Client: The target is the ribonuclease P protein component from Patescibacteria group, and the binder is an antibody Fv. Here are the starting sequences.
Target: MLPRHHRLPLRFFRHQLQKSGRSISTLDLTLYYGSRESPESPSRLAIIISKKLIPSAVKRNLFRRQLQHHLHSLLPTIPVGYDFLILPKPSSLHLNFDQQRESLEKLFSKINTD
Starting binder: VH: EVQLVESGGGLVQPGGSLRLSCAASGFTISDDAMHWVRQAPGKGLEWVGWINAYLELTDYADSVKGRFTISADTSKNTAYLQMNSLRAEDTAVYYCARGPGSDFYWGQGTLVTVSS VL: DIQMTQSPSSLSASVGDRVTITCRASQDIDDGLAWYQQKPGKAPKLLIYSADTLKSGVPSRFSGSGSGTDFTLTISSLQPEDFATYYCQQYKSTSLTFGQGTKVEIK

The two are predicted to dock like this:
């Protein structure tokens, strides 16, 4: 699980981030991201798993936990001062545990922070 | 040290059933997506289906949907392919494999023959 | 399902030849494509994943290119051990598919 200060509140930030944030797409994942007001603020992350991708809410929560485990381990390498929204794509469902981490690493390596 | 061993193949009559096993060692299948792929004699590769054992999610090729079921027993580190209502066109070598991409291993295969 | 069409179905080549095999997807698969080599009586062997990334231990004479719908496997200088059947496979969707295969034979 991500620490509380790294959790993106979806109720207020999802639409804004998807509408006006930057986006990156890879085979397995789509990322929306945008700067926070202070560049020194901890980055906040959330994962949205569509019902179309995984119909069962229980299974969506299990998958979210797997991905959150990887995000927690990757925090030291993730840029500070951003909000991130991660949406898994169908190919992510047949990745093994190590491949999930590699896919997230690839995703964040594509971020433009200039 | 990663190894996948298929077993349970053999001769079966049309309309019959057979269960294949895929015993894994060197990794834990509860962390993986496991695939079944088959190859009819002299033919190309055909994906049969996969299971994500952690999420208990599966998907199947249209040619086997409703007849084949993939499952996993994580306590035995083994995936299974239950084949029902078998037809002559199901005759093939059946491989199990870890998911596609950077870290991919195949078993040696087990032959299933569906014949009268 | 995403259809994968390989060309050619077979080819004859000599040791030292440059060999090119193509694979076309019926819809955009980004870089979610792998290439496999299979010799008679053996399980398939991964050569390339993510369209252009060589698996560790695979000789550098193998290369892959493409993204989207059109992909190419190239063997820069064919060796005796390269006579085999080659398959492409998409893994973008949950319903994975293989191309029909390309048999590379000794001329």
């Amino acid at each position: 699980m991500l620490p509380r200060h790294h959790r993106l509140p979806l109720r207020f930030f999802r639409h804004q981030l998807q509408k006006s944030g930057r986006s990156i797409s890879t085979l397995d994942l789509t990322l929306y991201y945008g700067s926070r007001e202070s560049p020194e603020s901890p980055s906040r992350l959330a994962i949205i798993i569509s019902k179309k991708l995984i119909p069962s809410a229980v299974k969506r929560n299990l998958f979210r936990r797997q991905l959150q485990h990887h995000l927690h381990s990757l925090l030291p390498t993730i840029p500070v001062g951003y909000d991130f929204l991660i949406l898994p794509k169908p190919s992510s469902l047949h990745l093994n545990f190590d491949q999930q981490r590699e896919s997230l690493e690839k995703l964040f390596s594509k971020i433009n922070t200039d | 040290e990663v190894q996948l061993v298929e077993s349970g193949g053999g001769l079966v009559q049309p309309g019959g059933s057979l269960r294949l096993s895929c015993a894994a060692s060197g990794f834990t299948i509860s962390d993986d997506a496991m695939h079944w792929v088959r190859q009819a004699p002299g033919k190309g590769l055909e994906w049969v289906g996969w299971i994500n054992a952690y999420l208990e999610l599966t998907d199947y090729a249209d040619s086997v949907k409703g007849r084949f079921t993939i499952s996993a027993d994580t306590s035995k580190n083994t995936a299974y392919l239950q084949m029902n209502s078998l037809r002559a066109e199901d005759t093939a070598v059946y491989y199990c494999a870890r998911g596609p991409g950077s870290d991919f291993y195949w078993g040696q295969g087990t032959l299933v023959t569906v014949s009268s | 399902d995403i259809q994968m069409t390989q060309s050619p179905s077979s080819l004859s080549a000599s040791v030292g030849d440059r060999v090119t095999i193509t694979c076309r997807a019926s819809q955009d698969i980004d870089d979610g494509l792998a290439w496999y080599q299979q010799k008679p009586g053996k399980a398939p062997k991964l050569l390339i994943y993510s369209a252009d990334t060589l698996k560790s231990g695979v000789p550098s004479r193998f290369s892959g290119s493409g993204s989207g719908t059109d992909f190419t496997l190239t063997i820069s200088s064919l060796q005796p051990e390269d006579f085999a059947t080659y398959y492409c496979q998409q893994y973008k969707s949950t319903s994975l598919t293989f191309g029909q295969g390309t048999k590379v034979e000794i001329k």
Whether an edit helps or hurts is inferred here from computed models of the complex and how favorable their interfaces look, not from any measurement. Residues are counted straight along each chain; H: and L: mark the binder's heavy and light chains, and residues without a prefix belong to the target.

Client: Would the binder bind better or worse after L to Y at position H:55, in CDR-H2?

Consultant: Neither; the prediction is about the same, so the starting design stays the running best. H:L55 rests against L62 and F63. In the mutant, H:Y55 keeps both neighbors and adds hydrogen bonds to Q66 and Q100. Elsewhere, H:D31 loses its backbone hydrogen bond with F97, and H:P100 loses one to Q99. My inference is that a tyrosine suits this spot because it is both greasy and polar, but its gains are offset by those losses.

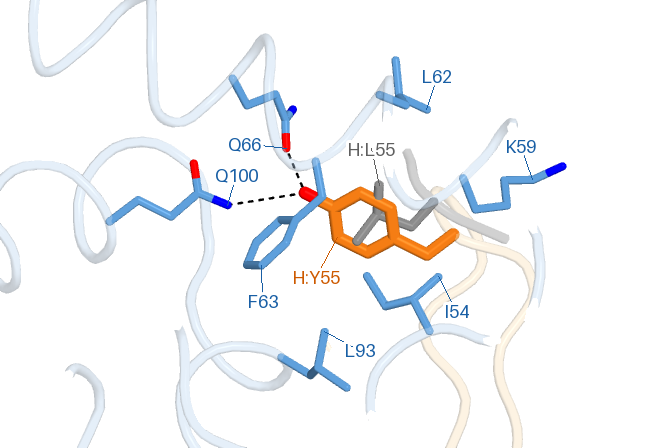
H:L55Y in close-up, with the old side chain gray, the new one orange, and target residues including L62, F63, Q66 and Q100 blue. In every panel, a dashed line is a polar contact in that particular model; the text follows the consensus of the predictions, so the two can differ.

Client: I was wondering whether you might tell me if changing L to D at position H:55 together with E to D at position H:56 makes this a weaker binder of the target.

Consultant: Yes, a much weaker binder is predicted, and neither edit is kept. H:L55 sits against L62 and F63, while the backbone of H:E56 hydrogen-bonds to K59. For the double mutant, the modelling finds no placement it can trust, so there are no new contacts to read. A charged aspartate facing two greasy residues is a likely problem, though the pair was not split, so H:E56D may share the blame.

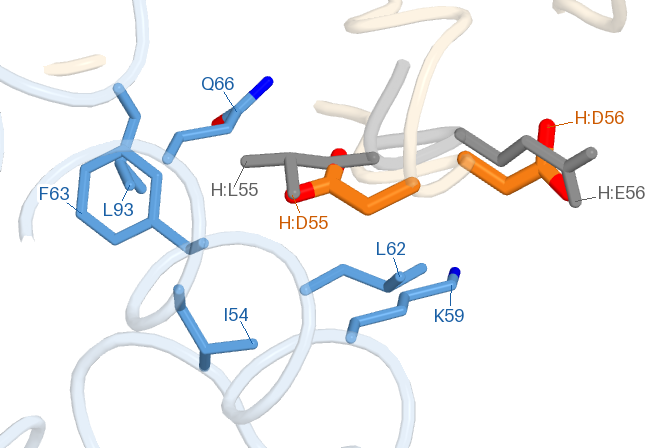
The H:L55D and H:E56D edits in close-up, with K59, L62 and F63 among the target residues drawn.

Client: Would one anticipate the double mutant with D to G at position L:30 and G to L at position L:32, both in CDR-L1, to bind the target less well than the running best?

Consultant: Yes, far weaker binding is anticipated from the model, and the running best is unchanged. Before the edits, L:D30 only grazes T26, L27 and K89, and L:G32 lightly touches L27. Afterwards the complex has no reliable predicted arrangement. Such slight contacts don't account for so large a drop. Leucine is much bulkier than glycine, so crowding at L:32 is one possibility, but the two edits can't be separated.

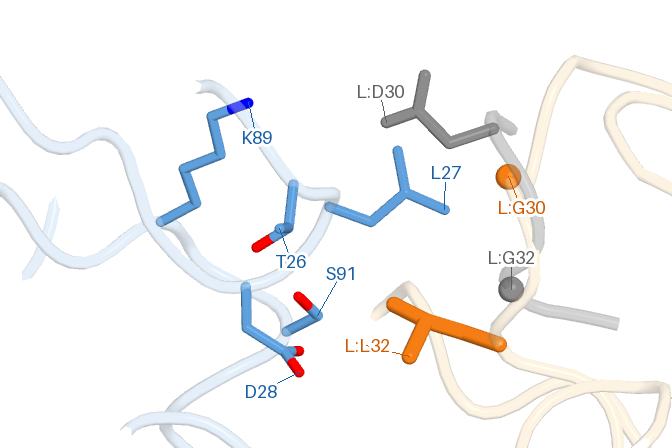
The L:D30G and L:G32L edits in close-up, near target residues including T26, L27 and K89.

Client: I would like to ask, if you don't mind, whether Y to N at position H:54 combined with G to D at position L:32 is bad news for binding.

Consultant: Yes, it's bad news: the predicted loss is large, and both edits are dropped. H:Y54, in CDR-H2, lies against L62 and Q66; L:G32 merely brushes L27. The double mutant again lacks a dependable modelled pose. Asparagine is smaller than tyrosine and has no ring to cover L62, which may contribute. So may the new charged side chain at L:32, and this mutant cannot say which matters more.

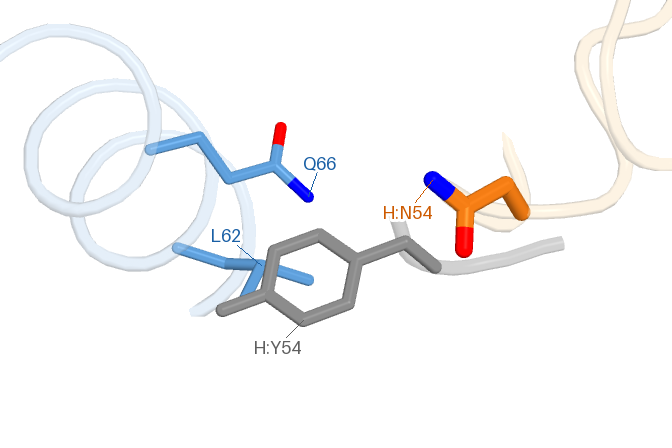
H:Y54N in close-up, with L62 and Q66 of the target.

Client: Would the binder bind better or worse after L to I at position H:57, in CDR-H2, and S to N at position L:93, in CDR-L3?

Consultant: Better, by prediction, and both edits are carried forward in the new running best. The contacts don't explain why. H:L57 touches I54, K59 and L93, whereas H:I57 keeps only I54. At L:93, the backbone hydrogen bond to H94 is there before and after. Isoleucine is as greasy as leucine, so it still suits I54, but the credit belongs to the pair until something separates them.

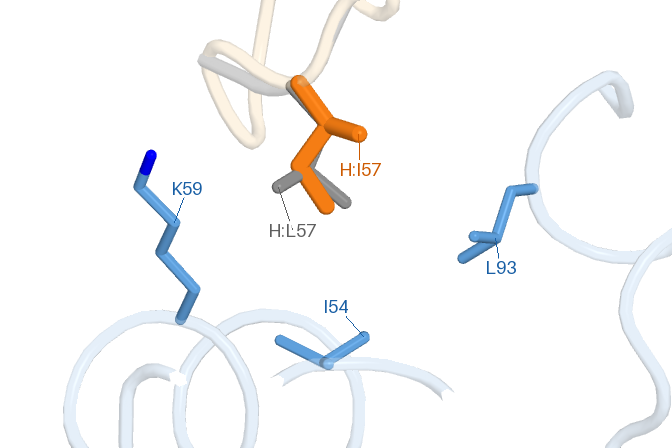
H:L57I in close-up, with I54, K59 and L93 of the target.

Client: I was wondering whether you might tell me if T to I at position L:94, in CDR-L3, makes this a weaker binder.

Consultant: Not weaker; stronger, in fact, according to the prediction, and L:I94 joins the running best. L:T94 sits against P90 alone. L:I94 covers P90 and L93, and its backbone hydrogen-bonds to H94. The likely reason is that a larger, fully greasy side chain suits this nonpolar patch better than threonine. The heavy chain shifts too: H:D103 gains a hydrogen bond to N96 and is no longer close to the like-charged D98, while H:P100 and H:S102 lose hydrogen bonds to Q99 and E102.

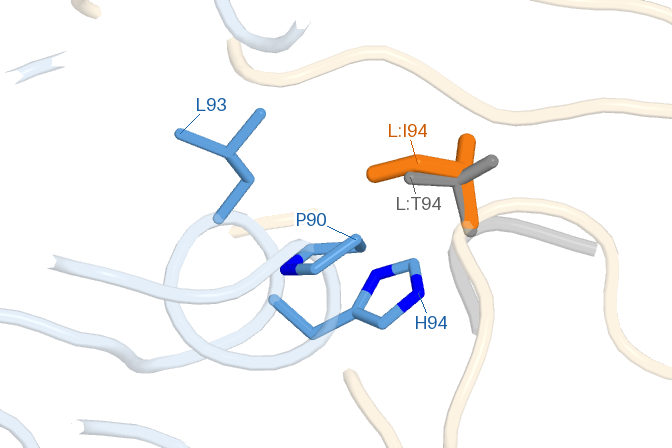
L:T94I in close-up, with P90, L93 and H94 of the target.

Client: Would one anticipate the L to H variant at position L:96, also in CDR-L3, to bind the target less well than the running best?

Consultant: Yes, weaker binding is anticipated in the model, so L:L96 stays. Both the old leucine and the new histidine rest against H94. The mutant loses the backbone hydrogen bond from L:N93 to H94, though H:P100 regains one to Q99. Histidine is more polar than leucine, which may make it a poorer packing partner here, but the contacts explain the drop only in part.

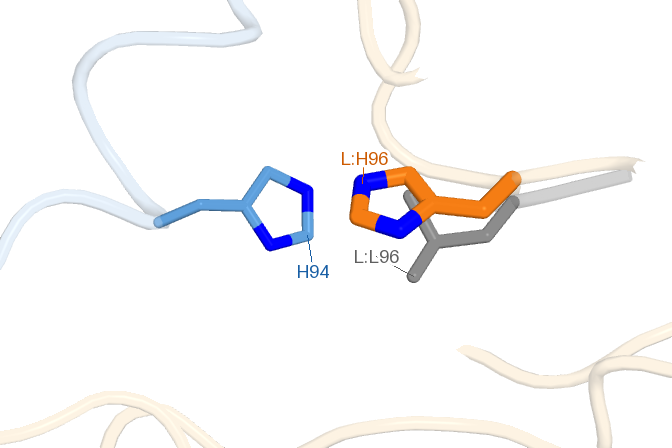
L:L96H in close-up, with H94 of the target.

Client: I would like to ask, if you don't mind, whether R to L at position H:98, in CDR-H3, with Y to G at position L:91, in CDR-L3, is bad news for binding.

Consultant: Yes, very bad news on the prediction, and neither edit is kept. L:Y91 lies against L27; the glycine that replaces it only skims L27, S91 and H94. H:R98 had just a light touch on N96, and H:L98 has no lasting contact. Hydrogen bonds from H:D103 to N96 and from L:N93 to H94 also go, while H:D32 gains one to N96. Losing the aromatic ring over L27 is the plainest suspect, though H:R98L cannot be cleared.

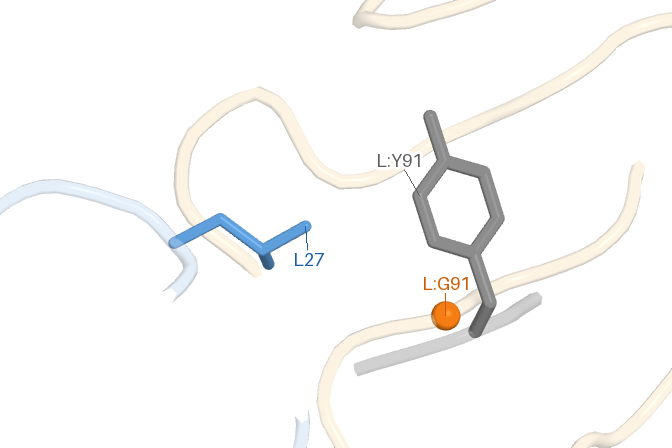
L:Y91G in close-up, with L27 of the target.

Client: Would the binder bind better or worse after Y to F at position H:54?

Consultant: Neither; it should be similar, as modelled, and the running best keeps H:Y54. Phenylalanine sits against L62 and Q66 just as tyrosine does. The two differ only by a hydroxyl, so the inference is that the ring does the work here and the hydroxyl adds little.

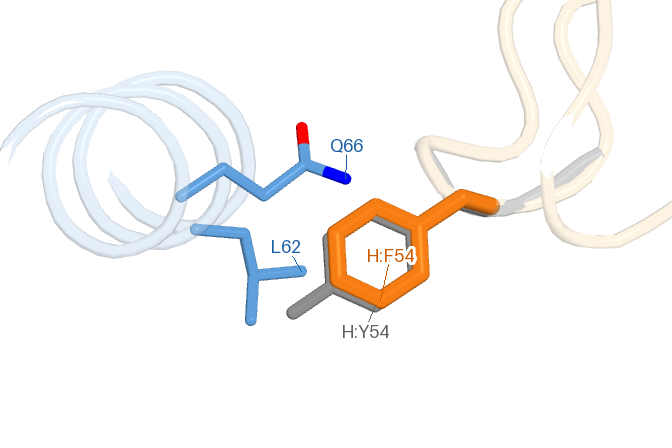
H:Y54F in close-up, with L62 and Q66 of the target.

Client: I was wondering whether you might tell me if N to D at position L:93 makes this a weaker binder.

Consultant: Not weaker, just equivalent in the prediction, so L:N93 remains. The backbone hydrogen bond from L:N93 to H94 disappears, and L:D93 has only a glancing contact with H94. Asparagine and aspartate are close in size, and neither side chain has a firm hold on the target, which may be why the swap matters so little.

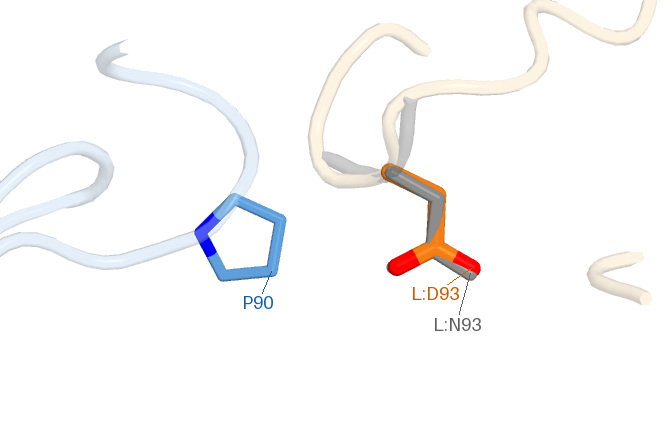
L:N93D in close-up, with P90 of the target.

Client: Would one anticipate the D to S variant at position H:103, in CDR-H3, to bind the target less well than the running best?

Consultant: No, comparable binding is anticipated computationally, and the running best is unchanged. H:D103 hydrogen-bonds to N96. H:S103 does so as well and adds Q99, while H:D32 picks up its own hydrogen bond to N96. Serine is small and polar, so it can replace aspartate's hydrogen bonding without its charge. The extra bonds still bring no predicted gain.

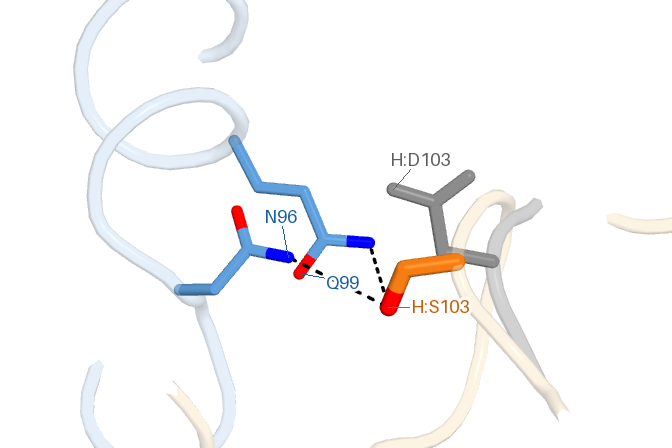
H:D103S in close-up, with N96 and Q99 of the target.

Client: I would like to ask, if you don't mind, whether I to L at position H:57, which restores the original residue there, is bad news for binding.

Consultant: No, neither good nor bad: the predicted binding is about equal, and H:I57 stays. Isoleucine touches I54; leucine touches I54 and K59, and H:D32 gains a hydrogen bond to N96. Both are greasy and the same size, so either seems to serve. That also means the earlier gain from the paired edits can't simply be credited to H:I57.

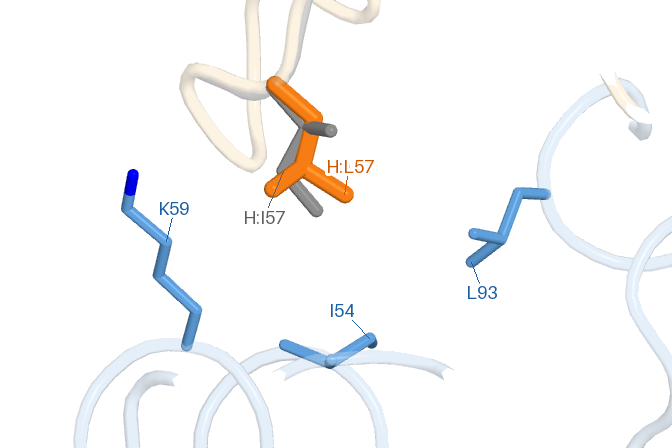
H:I57L in close-up, with I54, K59 and L93 of the target.

Client: Would the binder bind better or worse after D to E at position H:103 and G to Y at position L:32?

Consultant: Worse, apparently, and by a wide margin in the prediction; both edits are rejected. The hydrogen bond from H:D103 to N96 and the faint touch of L:G32 on L27 have no readable successors, because the mutant's pose can't be trusted. L, D and Y at L:32 have now all appeared in badly predicted mutants. That fits a spot with little room for a side chain, but each came with a second edit, so it remains a suspicion.

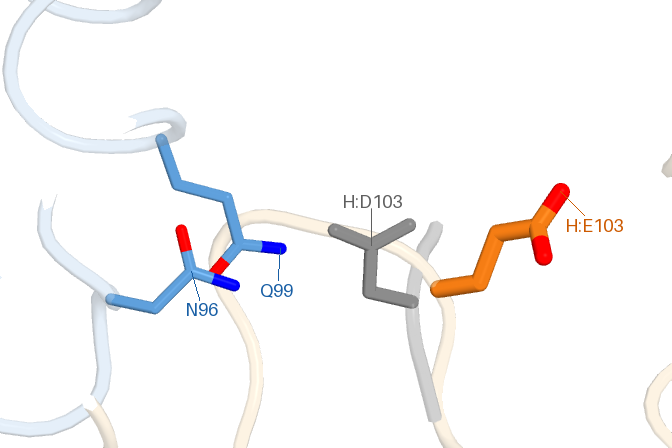
H:D103E in close-up, laid onto the earlier design's pose, with N96 and Q99 of the target.

Client: I was wondering whether you might tell me if D to L at position H:103 makes this a weaker binder.

Consultant: Not weaker; stronger, in fact, as predicted, and H:L103 enters the running best. The contacts don't explain it. The hydrogen bond to N96 is lost, and the leucine has no lasting contact with the target. H:D32 now hydrogen-bonds to N96 and H:P100 moves from H94 to Q99, but L:K92 and L:N93 lose backbone hydrogen bonds to S91 and H94. Losing the negative charge can't be the whole answer, since serine loses it too without a gain.

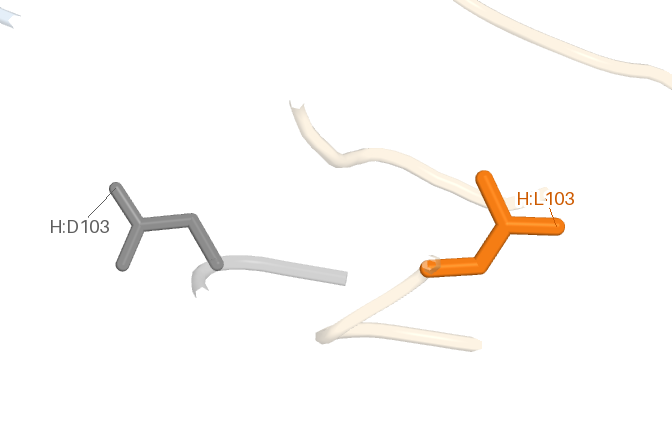
H:D103L in close-up, with the old binder laid onto the new pose and no target residue close enough to be drawn.

Client: Would one anticipate the D to S variant at position L:31, in CDR-L1, to bind the target less well than the running best?

Consultant: No, comparable binding is anticipated from the model, and L:D31 is retained. Aspartate forms a salt bridge with K106; serine, which is uncharged, has no steady contact. Opposite charges suit each other, yet this pairing seems to add little to the predicted binding.

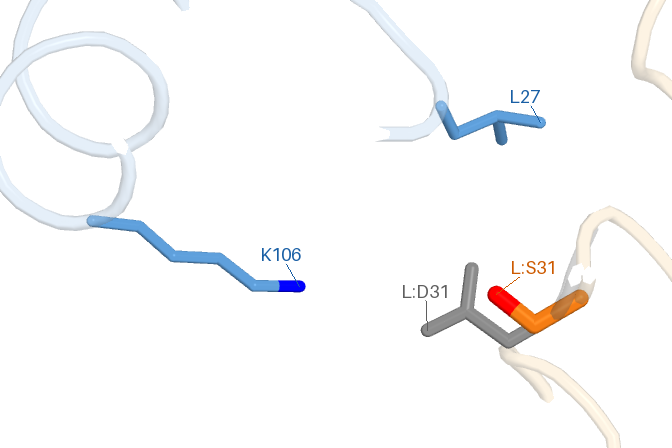
L:D31S in close-up, with L27 and K106 of the target.

Client: I would like to ask, if you don't mind, whether N to T at position H:52, in CDR-H2, is bad news for binding.

Consultant: Yes, it's bad news: weaker binding is predicted, and H:N52 stays. Its side chain hydrogen-bonds to the backbone of L93, whereas H:T52 barely reaches L93. The backbone of H:L55 gains a hydrogen bond to K59, which evidently doesn't compensate. Threonine lacks asparagine's amide group, and that is the likely reason the bond is lost.

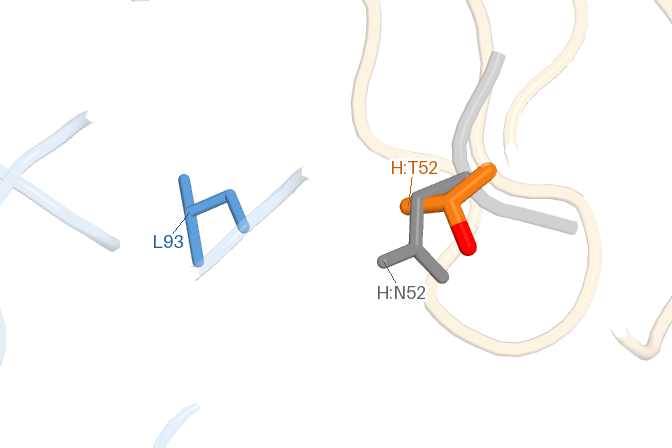
H:N52T in close-up, with L93 of the target.

Client: Which design is the overall best, then?

Consultant: The mutant that took in H:D103L. It carries H:I57, H:L103, L:N93 and L:I94, and is predicted to bind far better than the starting design.
Final binder: VH: EVQLVESGGGLVQPGGSLRLSCAASGFTISDDAMHWVRQAPGKGLEWVGWINAYLEITDYADSVKGRFTISADTSKNTAYLQMNSLRAEDTAVYYCARGPGSLFYWGQGTLVTVSS VL: DIQMTQSPSSLSASVGDRVTITCRASQDIDDGLAWYQQKPGKAPKLLIYSADTLKSGVPSRFSGSGSGTDFTLTISSLQPEDFATYYCQQYKNISLTFGQGTKVEIK

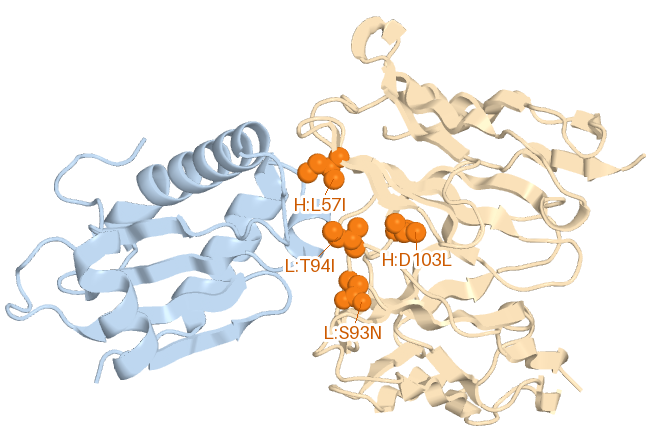
The whole final complex, target pale blue and binder pale orange, with the side chains that differ from the start as orange spheres.

Client: What does this target want from a binder?

Consultant: The predictions favor greasy and aromatic side chains over its nonpolar patches, plus a few well-placed polar ones.

On the heavy chain, keep an aromatic ring at H:54 against L62 and Q66; Y and F do equally well. At H:55, facing L62 and F63, L or Y serves, and D is best avoided, though it was only tried with a second edit. At H:57, I or L suits I54. Keep N at H:52, whose side chain holds the backbone of L93. At H:103, L is favored for reasons the contacts don't show; D and S are comparable to each other, and E appeared only in a failed pair.

On the light chain, I at L:94 covers P90 and L93 better than T. Keep L at L:96 beside H94 rather than H, and keep Y at L:91 over L27, with the caution that its loss was tested alongside another edit. L:93 accepts N or D. The acid at L:31 can pair with K106, but S does as well.

Above all, leave G at L:32. Every replacement tried there coincided with a large predicted loss, even if none was tested alone. And don't judge an edit by its new hydrogen bonds only: several mutants gained some without any predicted improvement.